# Nanobody variants against an EthD domain-containing protein

Target, a bacterial EthD domain-containing protein: MVHRLVVSYGQPSDPAAFDDYYRDTHVPLAMEMPGVIRFSTGHAQPIDPSQQAPYFVAELDFESEEAMGEAFGSPEGKAAAADVANFATGGATMAHFDVHEIQVGMPNLP

Starting nanobody, numbered sequentially along the chain: EVQLVESGGGLVQPGRSLTLSCAASGSTSDDSINGWYRQAPGKQRELVAAIADGVTYYADSVKGRFTISRDNAKNSIYLQMNSLRPEDTALYYCARIIFGPGYKPYWGQGTQVTVSS

Computed backbone of the complex, before any changes:
Amino acid sequence: MVHRLVVSYGQPSDPAAFDDYYRDTHVPLAMEMPGVIRFSTGHAQPIDPSQQAPYFVAELDFESEEAMGEAFGSPEGKAAAADVANFATGGATMAHFDVHEIQVGMPNLP
Amino acid sequence: EVQLVESGGGLVQPGRSLTLSCAASGSTSDDSINGWYRQAPGKQRELVAAIADGVTYYADSVKGRFTISRDNAKNSIYLQMNSLRPEDTALYYCARIIFGPGYKPYWGQGTQVTVSS
């Protein structure tokens, strides 16, 4: 069962610098972690302009929670975590969960 | 609150060694990660070495030359820098990083290392 880490970054002091550093330095460093099977990102937008939303969201998938723990327990995982200080001027929060897929649009057989 | 003070920087010739120290005060909470970072003029700050739970990481550019260590009794982390090169010239910072709601790294003021003949 896929286990997903979600990292939500708050509004940075310099969005262009955040984007450049994340793309050019952080991603290559994070890709050295063992066991990452999917890595996706996006710039988040609130549904309502008056609501608080993260600036940027990253999702990393692992084959299990144990695999995630081994990744962040590795030297490469410690490096990825330490590197967040270099660009996340708006802070970061993390959450992880087992992924339970819900089949959408699948007709029942008679 | 944590205050971090770096020391041990200076001007040295290529091939020589320096030991950087980072002393922390004011905090009694466990840290998750301690790191050494450096920023050369006109460049972005880069991670040099990290240590947490006895596990260490080194940037490729310093592997085999630099060693990070932690002394919990003195609430300090160290960076032993051997075989220094001109490209190691930078302002060196230490940081303690605590993740969670309201994530906040604690930074020192930096100590200058200059490697020049």

All structures and binding outcomes here were computed rather than measured.

## 1. F99W/Y103M

In summary, F99W/Y103M was neutral for predicted binding. In the binder's CDR3, Phe99 had packed against target Ala81, Val84 and Met94, and Trp99 kept all but Val84. Tyr103 had touched target Val84 and hydrogen-bonded to the Ala85 backbone, whereas Met103 formed a backbone-to-backbone hydrogen bond with target Ala92. Gains and losses may have cancelled, and the starting nanobody remained the parent sequence.

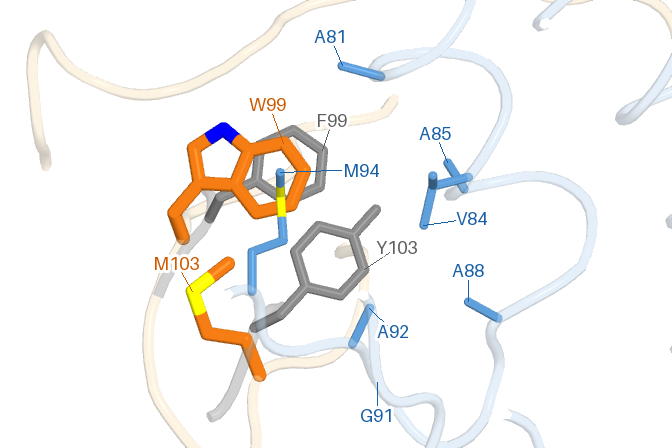
F99W/Y103M near target Ala81, Val84, Ala85, Ala92 and Met94, with old side chains gray, new ones orange and target residues blue. Throughout, dashed lines are the polar contacts of just the one model drawn; the text goes by what most predictions agree on, which may be fewer bonds.

## 2. Y57V

The Y57V mutant was predicted to be a far worse binder than the parent sequence. Tyr57 in CDR2 had rested on the target's helical residues Pro75 and Ala79. With valine, the binder could not be placed reliably, perhaps because this short, branched side chain could not cover the same surface as the ring.

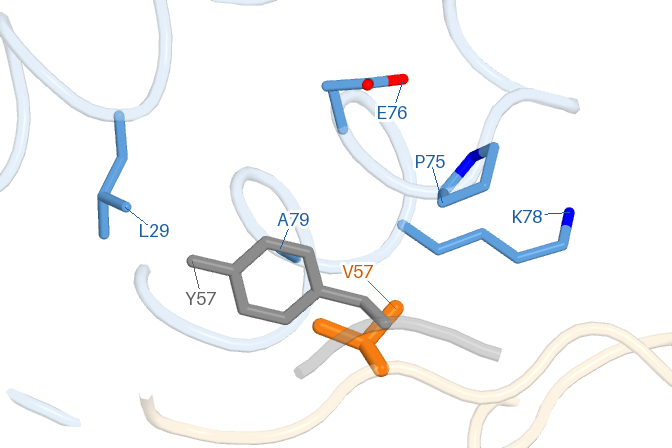
Y57V beside target Leu29, Pro75 and Ala79.

## 3. V55G

In the V55G mutant, the modelled interaction with the target was greatly weakened. Val55 in CDR2 had packed against target Pro75 and Lys78, and no dependable binding arrangement emerged without it. Glycine removes the nonpolar side chain and loosens the backbone, either of which could have contributed.

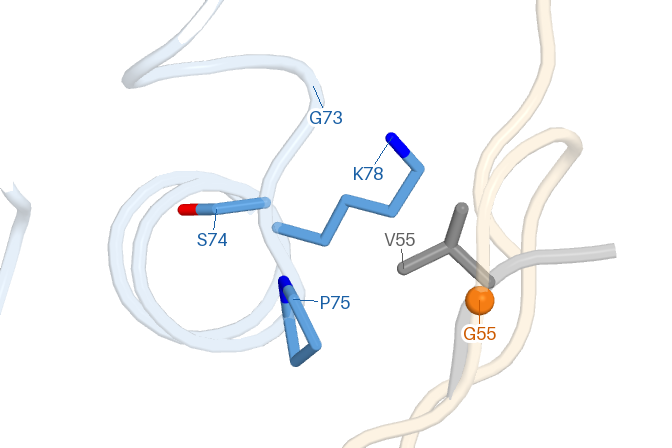
V55G beside target Gly73, Ser74, Pro75 and Lys78.

## 4. Y57L

With Y57L, predicted affinity fell sharply. The binder's position became uncertain, so no contacts could be assigned in place of those between its Tyr57 and target Pro75 and Ala79. Leucine is larger than valine yet also fared badly, suggesting that the site needed tyrosine's flat ring or hydroxyl as well as hydrophobicity.

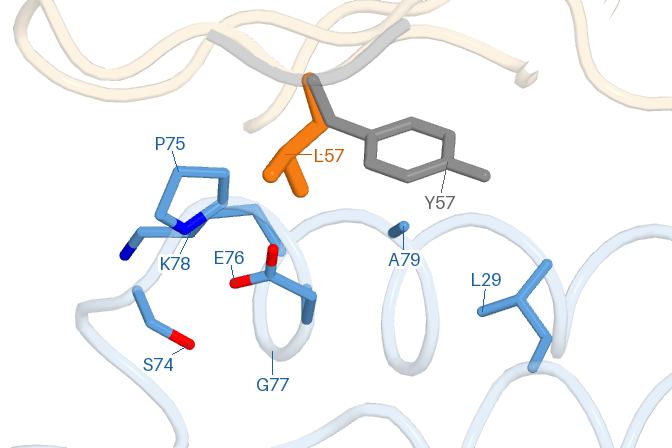
Y57L laid onto the parent's pose, near target Leu29, Pro75 and Ala79.

## 5. P101Y

Following P101Y, computed binding was enhanced. Pro101 in CDR3 had only grazed target Thr93, and Tyr101 made no persistent contact, so the contacts did not explain the gain. Replacing proline frees the backbone and restores an amide hydrogen, which may have suited the loop. This mutant became the parent sequence.

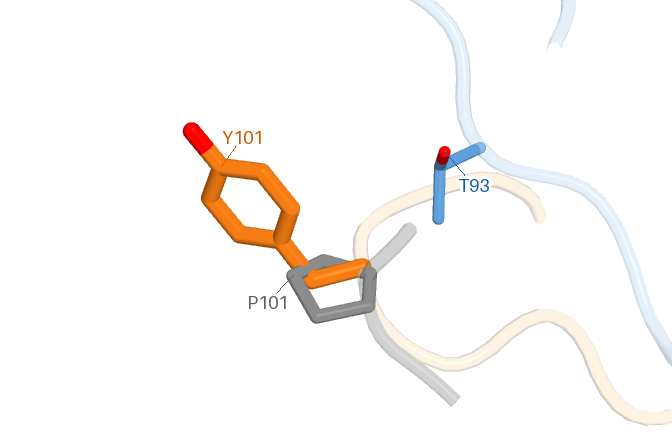
P101Y near target Thr93.

## 6. A52D/F99L

The binder bearing A52D/F99L outperformed the parent sequence in the predictions. Ala52 in CDR2 had packed against target Lys78, and Asp52 kept that contact while adding a salt bridge. Binder Phe99 had brushed target Ala81 and Met94, while Leu99 brushed only Ala81.

Elsewhere, binder Asp53 lost its own salt bridge to target Lys78, and binder Ile33 lost its packing on target Ala82. Position 52 may have been the better place for a negative charge, although neither change was tested alone. Both were carried forward.

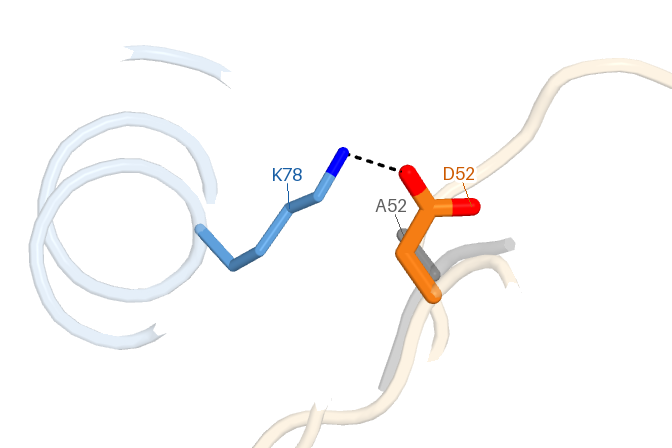
A52D beside target Lys78.

## 7. G102Q

In summary, G102Q was a large predicted improvement. Like the glycine before it, Gln102 in CDR3 only skimmed the target's strand residues Ala92 and Thr93. The differences lay in its neighbours: Tyr101 gained a backbone-to-backbone hydrogen bond with target Met94, and Tyr103 gained packing on target Ala81. Replacing a flexible glycine plausibly settled the loop against the strand. The change joined the parent sequence.

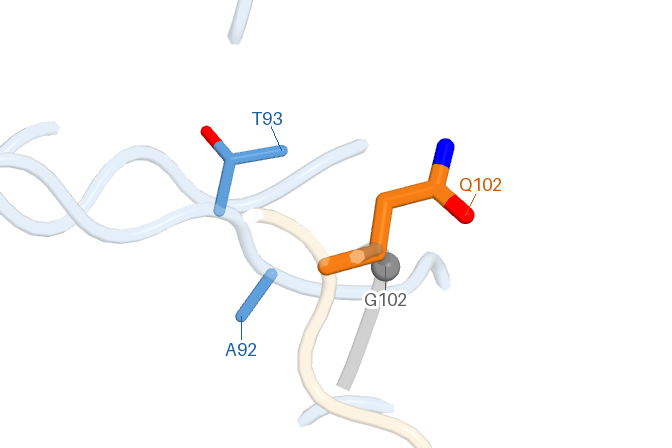
G102Q beside target Ala92 and Thr93.

## 8. Y103R

The Y103R mutant was modelled as a much poorer binder than the parent sequence. Binder Tyr103 had bridged the target's helix and strand, packing on Ala81, Val84, Ala85, Ala92 and Met94. It had also hydrogen-bonded to the backbones of Ala81 and Ala85 and, through its own backbone, to that of Ala92. Arg103 made only glancing contact with target Gly91 and Ala92.

Binder Tyr101 also lost its hold on target Thr93 and Met94, and new helix contacts from binder Ile33, Tyr37 and Ile97 did not compensate. A charged, flexible side chain probably suited this nonpolar patch poorly.

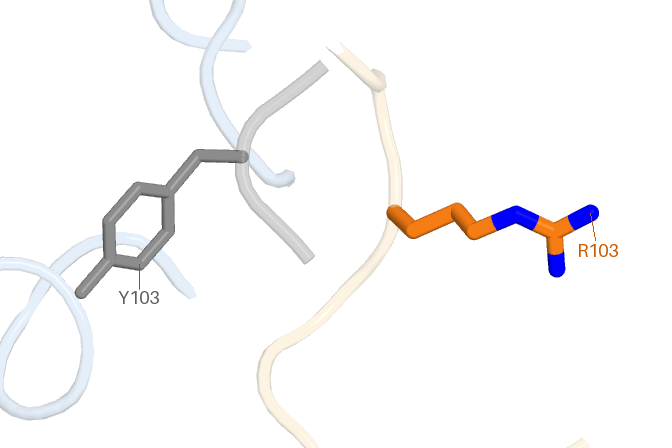
Y103R with the parent binder laid onto the mutant's pose, and no target residue near enough to draw.

## 9. Y57R

In the Y57R mutant, the predicted interaction was severely weakened. Binder Tyr57 had by now covered target Leu29 as well as Pro75 and Ala79, and arginine left no trustworthy model of the complex. Alongside valine and leucine, this suggested that neither length nor aliphatic bulk could stand in for tyrosine.

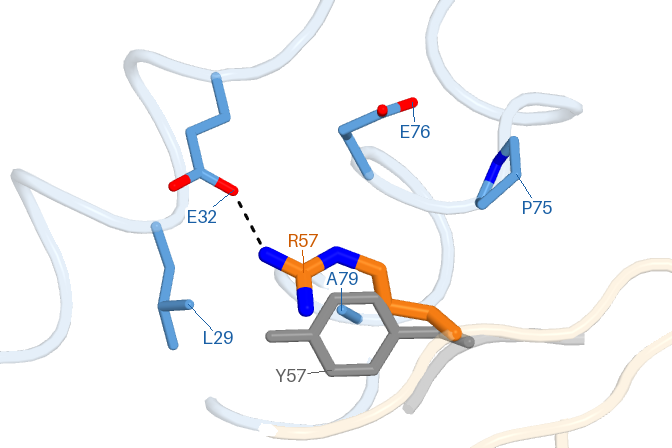
Y57R near target Leu29, Glu32, Pro75, Glu76 and Ala79.

## 10. Q102N/Y103L

With Q102N/Y103L, computed affinity fell steeply. Binder Asn102 touched target Ala92 and Thr93 as lightly as glutamine had. Binder Leu103 kept the strand contacts with target Ala92 and Met94 but lost tyrosine's packing and hydrogen bonds on the helix, although binder Pro105 gained contact with target Ala85. Losing that bridge seemed the likelier cause, but the two changes were not separated.

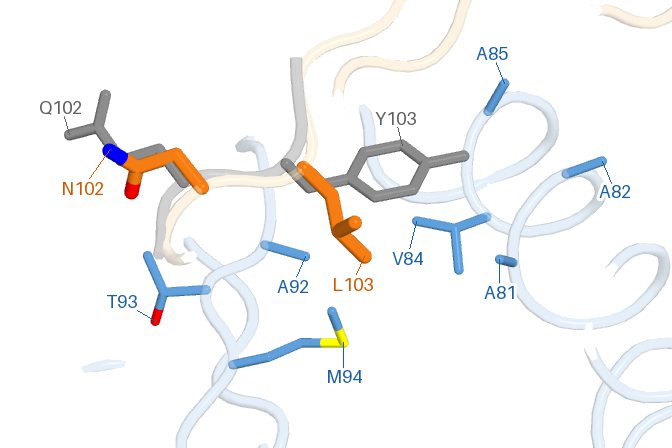
Q102N/Y103L near target Ala81, Val84, Ala85, Ala92, Thr93 and Met94.

## 11. I33Y

Following I33Y, predicted binding was reduced. Ile33 in CDR1 had made only faint contact with target Lys78, Ala81 and Ala82, whereas Tyr33 packed against Lys78 and Ala81. The added contacts did not explain the decline, though the larger ring may have crowded the helix.

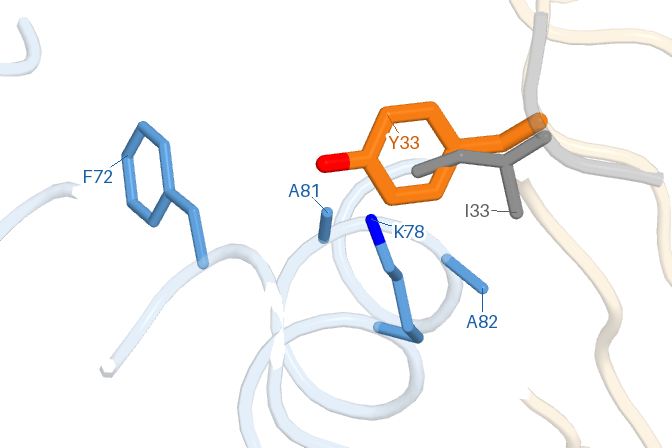
I33Y near target Phe72, Lys78, Ala81 and Ala82.

## 12. V55Y

The binder bearing V55Y was predicted to underperform the parent sequence. Its Val55 had sat against target Pro75 and Lys78, but Tyr55 merely brushed target Gly73. New packing of binder Pro105 on target Ala85 did not offset this. The ring was probably too large for the space valine had filled.

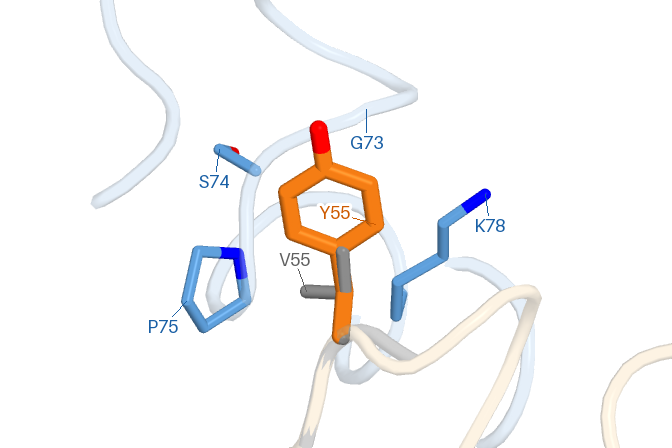
V55Y near target Gly73, Ser74, Pro75 and Lys78.

## 13. V55M/Y101T

In summary, V55M/Y101T was a large setback for modelled binding. Binder Met55 kept valine's contact with target Pro75 but lost Lys78. Binder Thr101 preserved the backbone hydrogen bond with target Met94 but lost tyrosine's packing on Thr93. Both loops gave up side-chain contact, and either loss could have mattered.

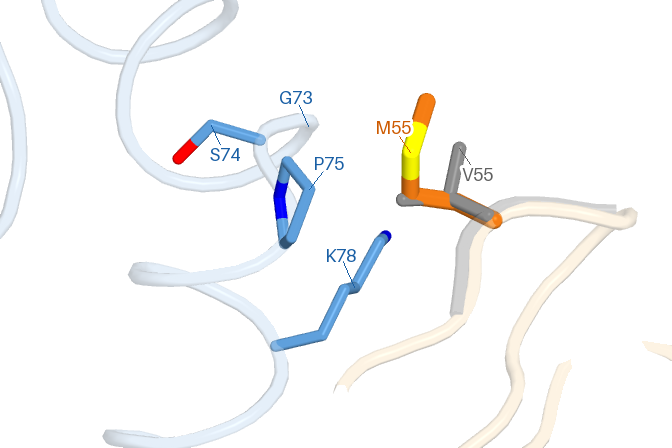
V55M near target Gly73, Ser74, Pro75 and Lys78.

## 14. I97V/Y103F

The I97V/Y103F mutant was a worse predicted binder than the parent sequence. Ile97 in CDR3 had packed on target Ala82, while the shorter valine only grazed Ala81, Ala82 and Ala85. Binder Phe103 retained packing on target Ala81, Val84 and Ala92 and the backbone bond to Ala92, but lost the helix hydrogen bonds and the packing on Ala85 and Met94. Binder Pro105 picked up contact with target Ala85. This pattern suggested a role for tyrosine's hydroxyl, though I97V may have shared the cost.

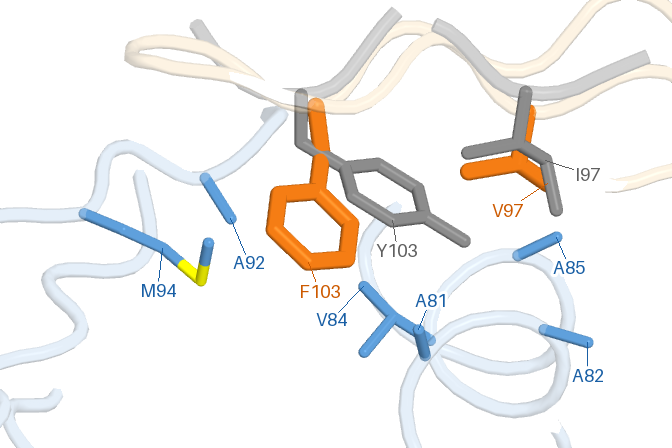
I97V/Y103F near target Ala81, Ala82, Val84, Ala85, Ala92 and Met94.

## 15. T56G/Y103W

In the T56G/Y103W mutant, the computed interaction was much weaker. Position 56 in CDR2 hardly touched target Pro75 before or after. Binder Trp103 kept most of tyrosine's packing and the backbone bond to target Ala92, but lost the Ala85 packing and the hydrogen bonds to the helix.

Binder Ile33 gained packing on target Ala81 and Ala82, as did binder Gln102 on target Thr93. The missing hydrogen bonds, a more flexible CDR2, or both may have outweighed these gains.

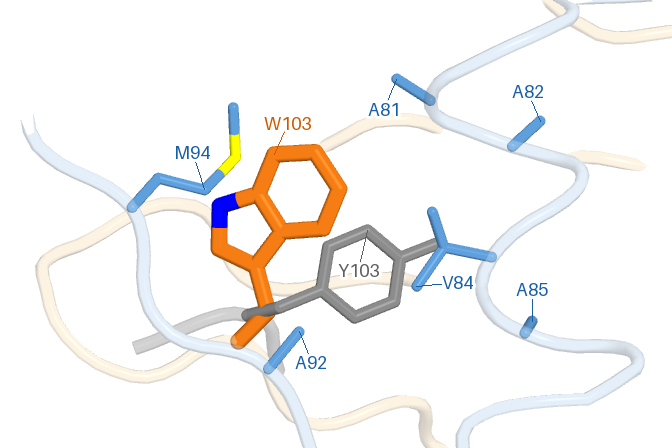
Y103W near target Ala81, Val84, Ala85, Ala92 and Met94.

## 16. A50L

With A50L, predicted affinity stayed about where it was. Ala50 in CDR2 had lightly touched target Ala82, whereas Leu50 packed against Lys78 and Ala79. Binder Leu99 gained packing on target Ala81, and binder Tyr103 gained a hydrogen bond to the target's Ala82 backbone. The extra contacts brought no clear benefit, and the change was not kept.

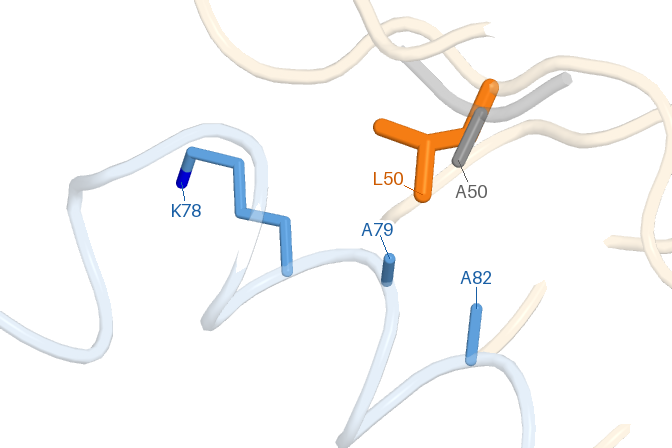
A50L beside target Lys78, Ala79 and Ala82.

## Final sequence and interface preferences

The best design carried A52D/F99L/P101Y/G102Q and was predicted to bind far better than the starting nanobody, with a confidently modelled interface.

Final sequence: EVQLVESGGGLVQPGRSLTLSCAASGSTSDDSINGWYRQAPGKQRELVAAIDDGVTYYADSVKGRFTISRDNAKNSIYLQMNSLRPEDTALYYCARIILGYQYKPYWGQGTQVTVSS

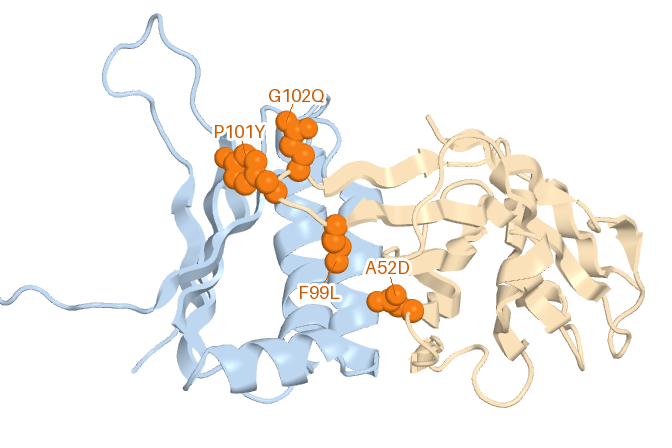
The whole final complex, with the target pale blue, the binder pale orange and side chains that differ from the start as orange spheres.

The predictions favored a binder that covered the target's alanine-rich helix and reached the nearby strand. In CDR2, this meant tyrosine at 57 against target Leu29, Pro75 and Ala79, and a compact valine at 55 against Pro75 and Lys78. An acidic residue at binder position 52, introduced together with Leu99, paired with target Lys78.

In CDR3, they favored tyrosine over proline at 101 and glutamine over glycine at 102. In that setting, Tyr103 was preferred, with a ring to span helix and strand and a hydroxyl suited to bonding with the helix backbone. Binder Ile97 and Leu99 added nonpolar contact with target Ala82 and Met94, respectively. The framework residues Tyr37, Gln44, Arg45, Leu47 and Trp107 completed the interface but were never varied.

The predictions argued against aliphatic or charged replacements at binder position 57, glycine or a large ring at 55, tyrosine at 33, and replacing Tyr103 once it bridged helix and strand. Additional contacts alone did not reliably improve predicted binding.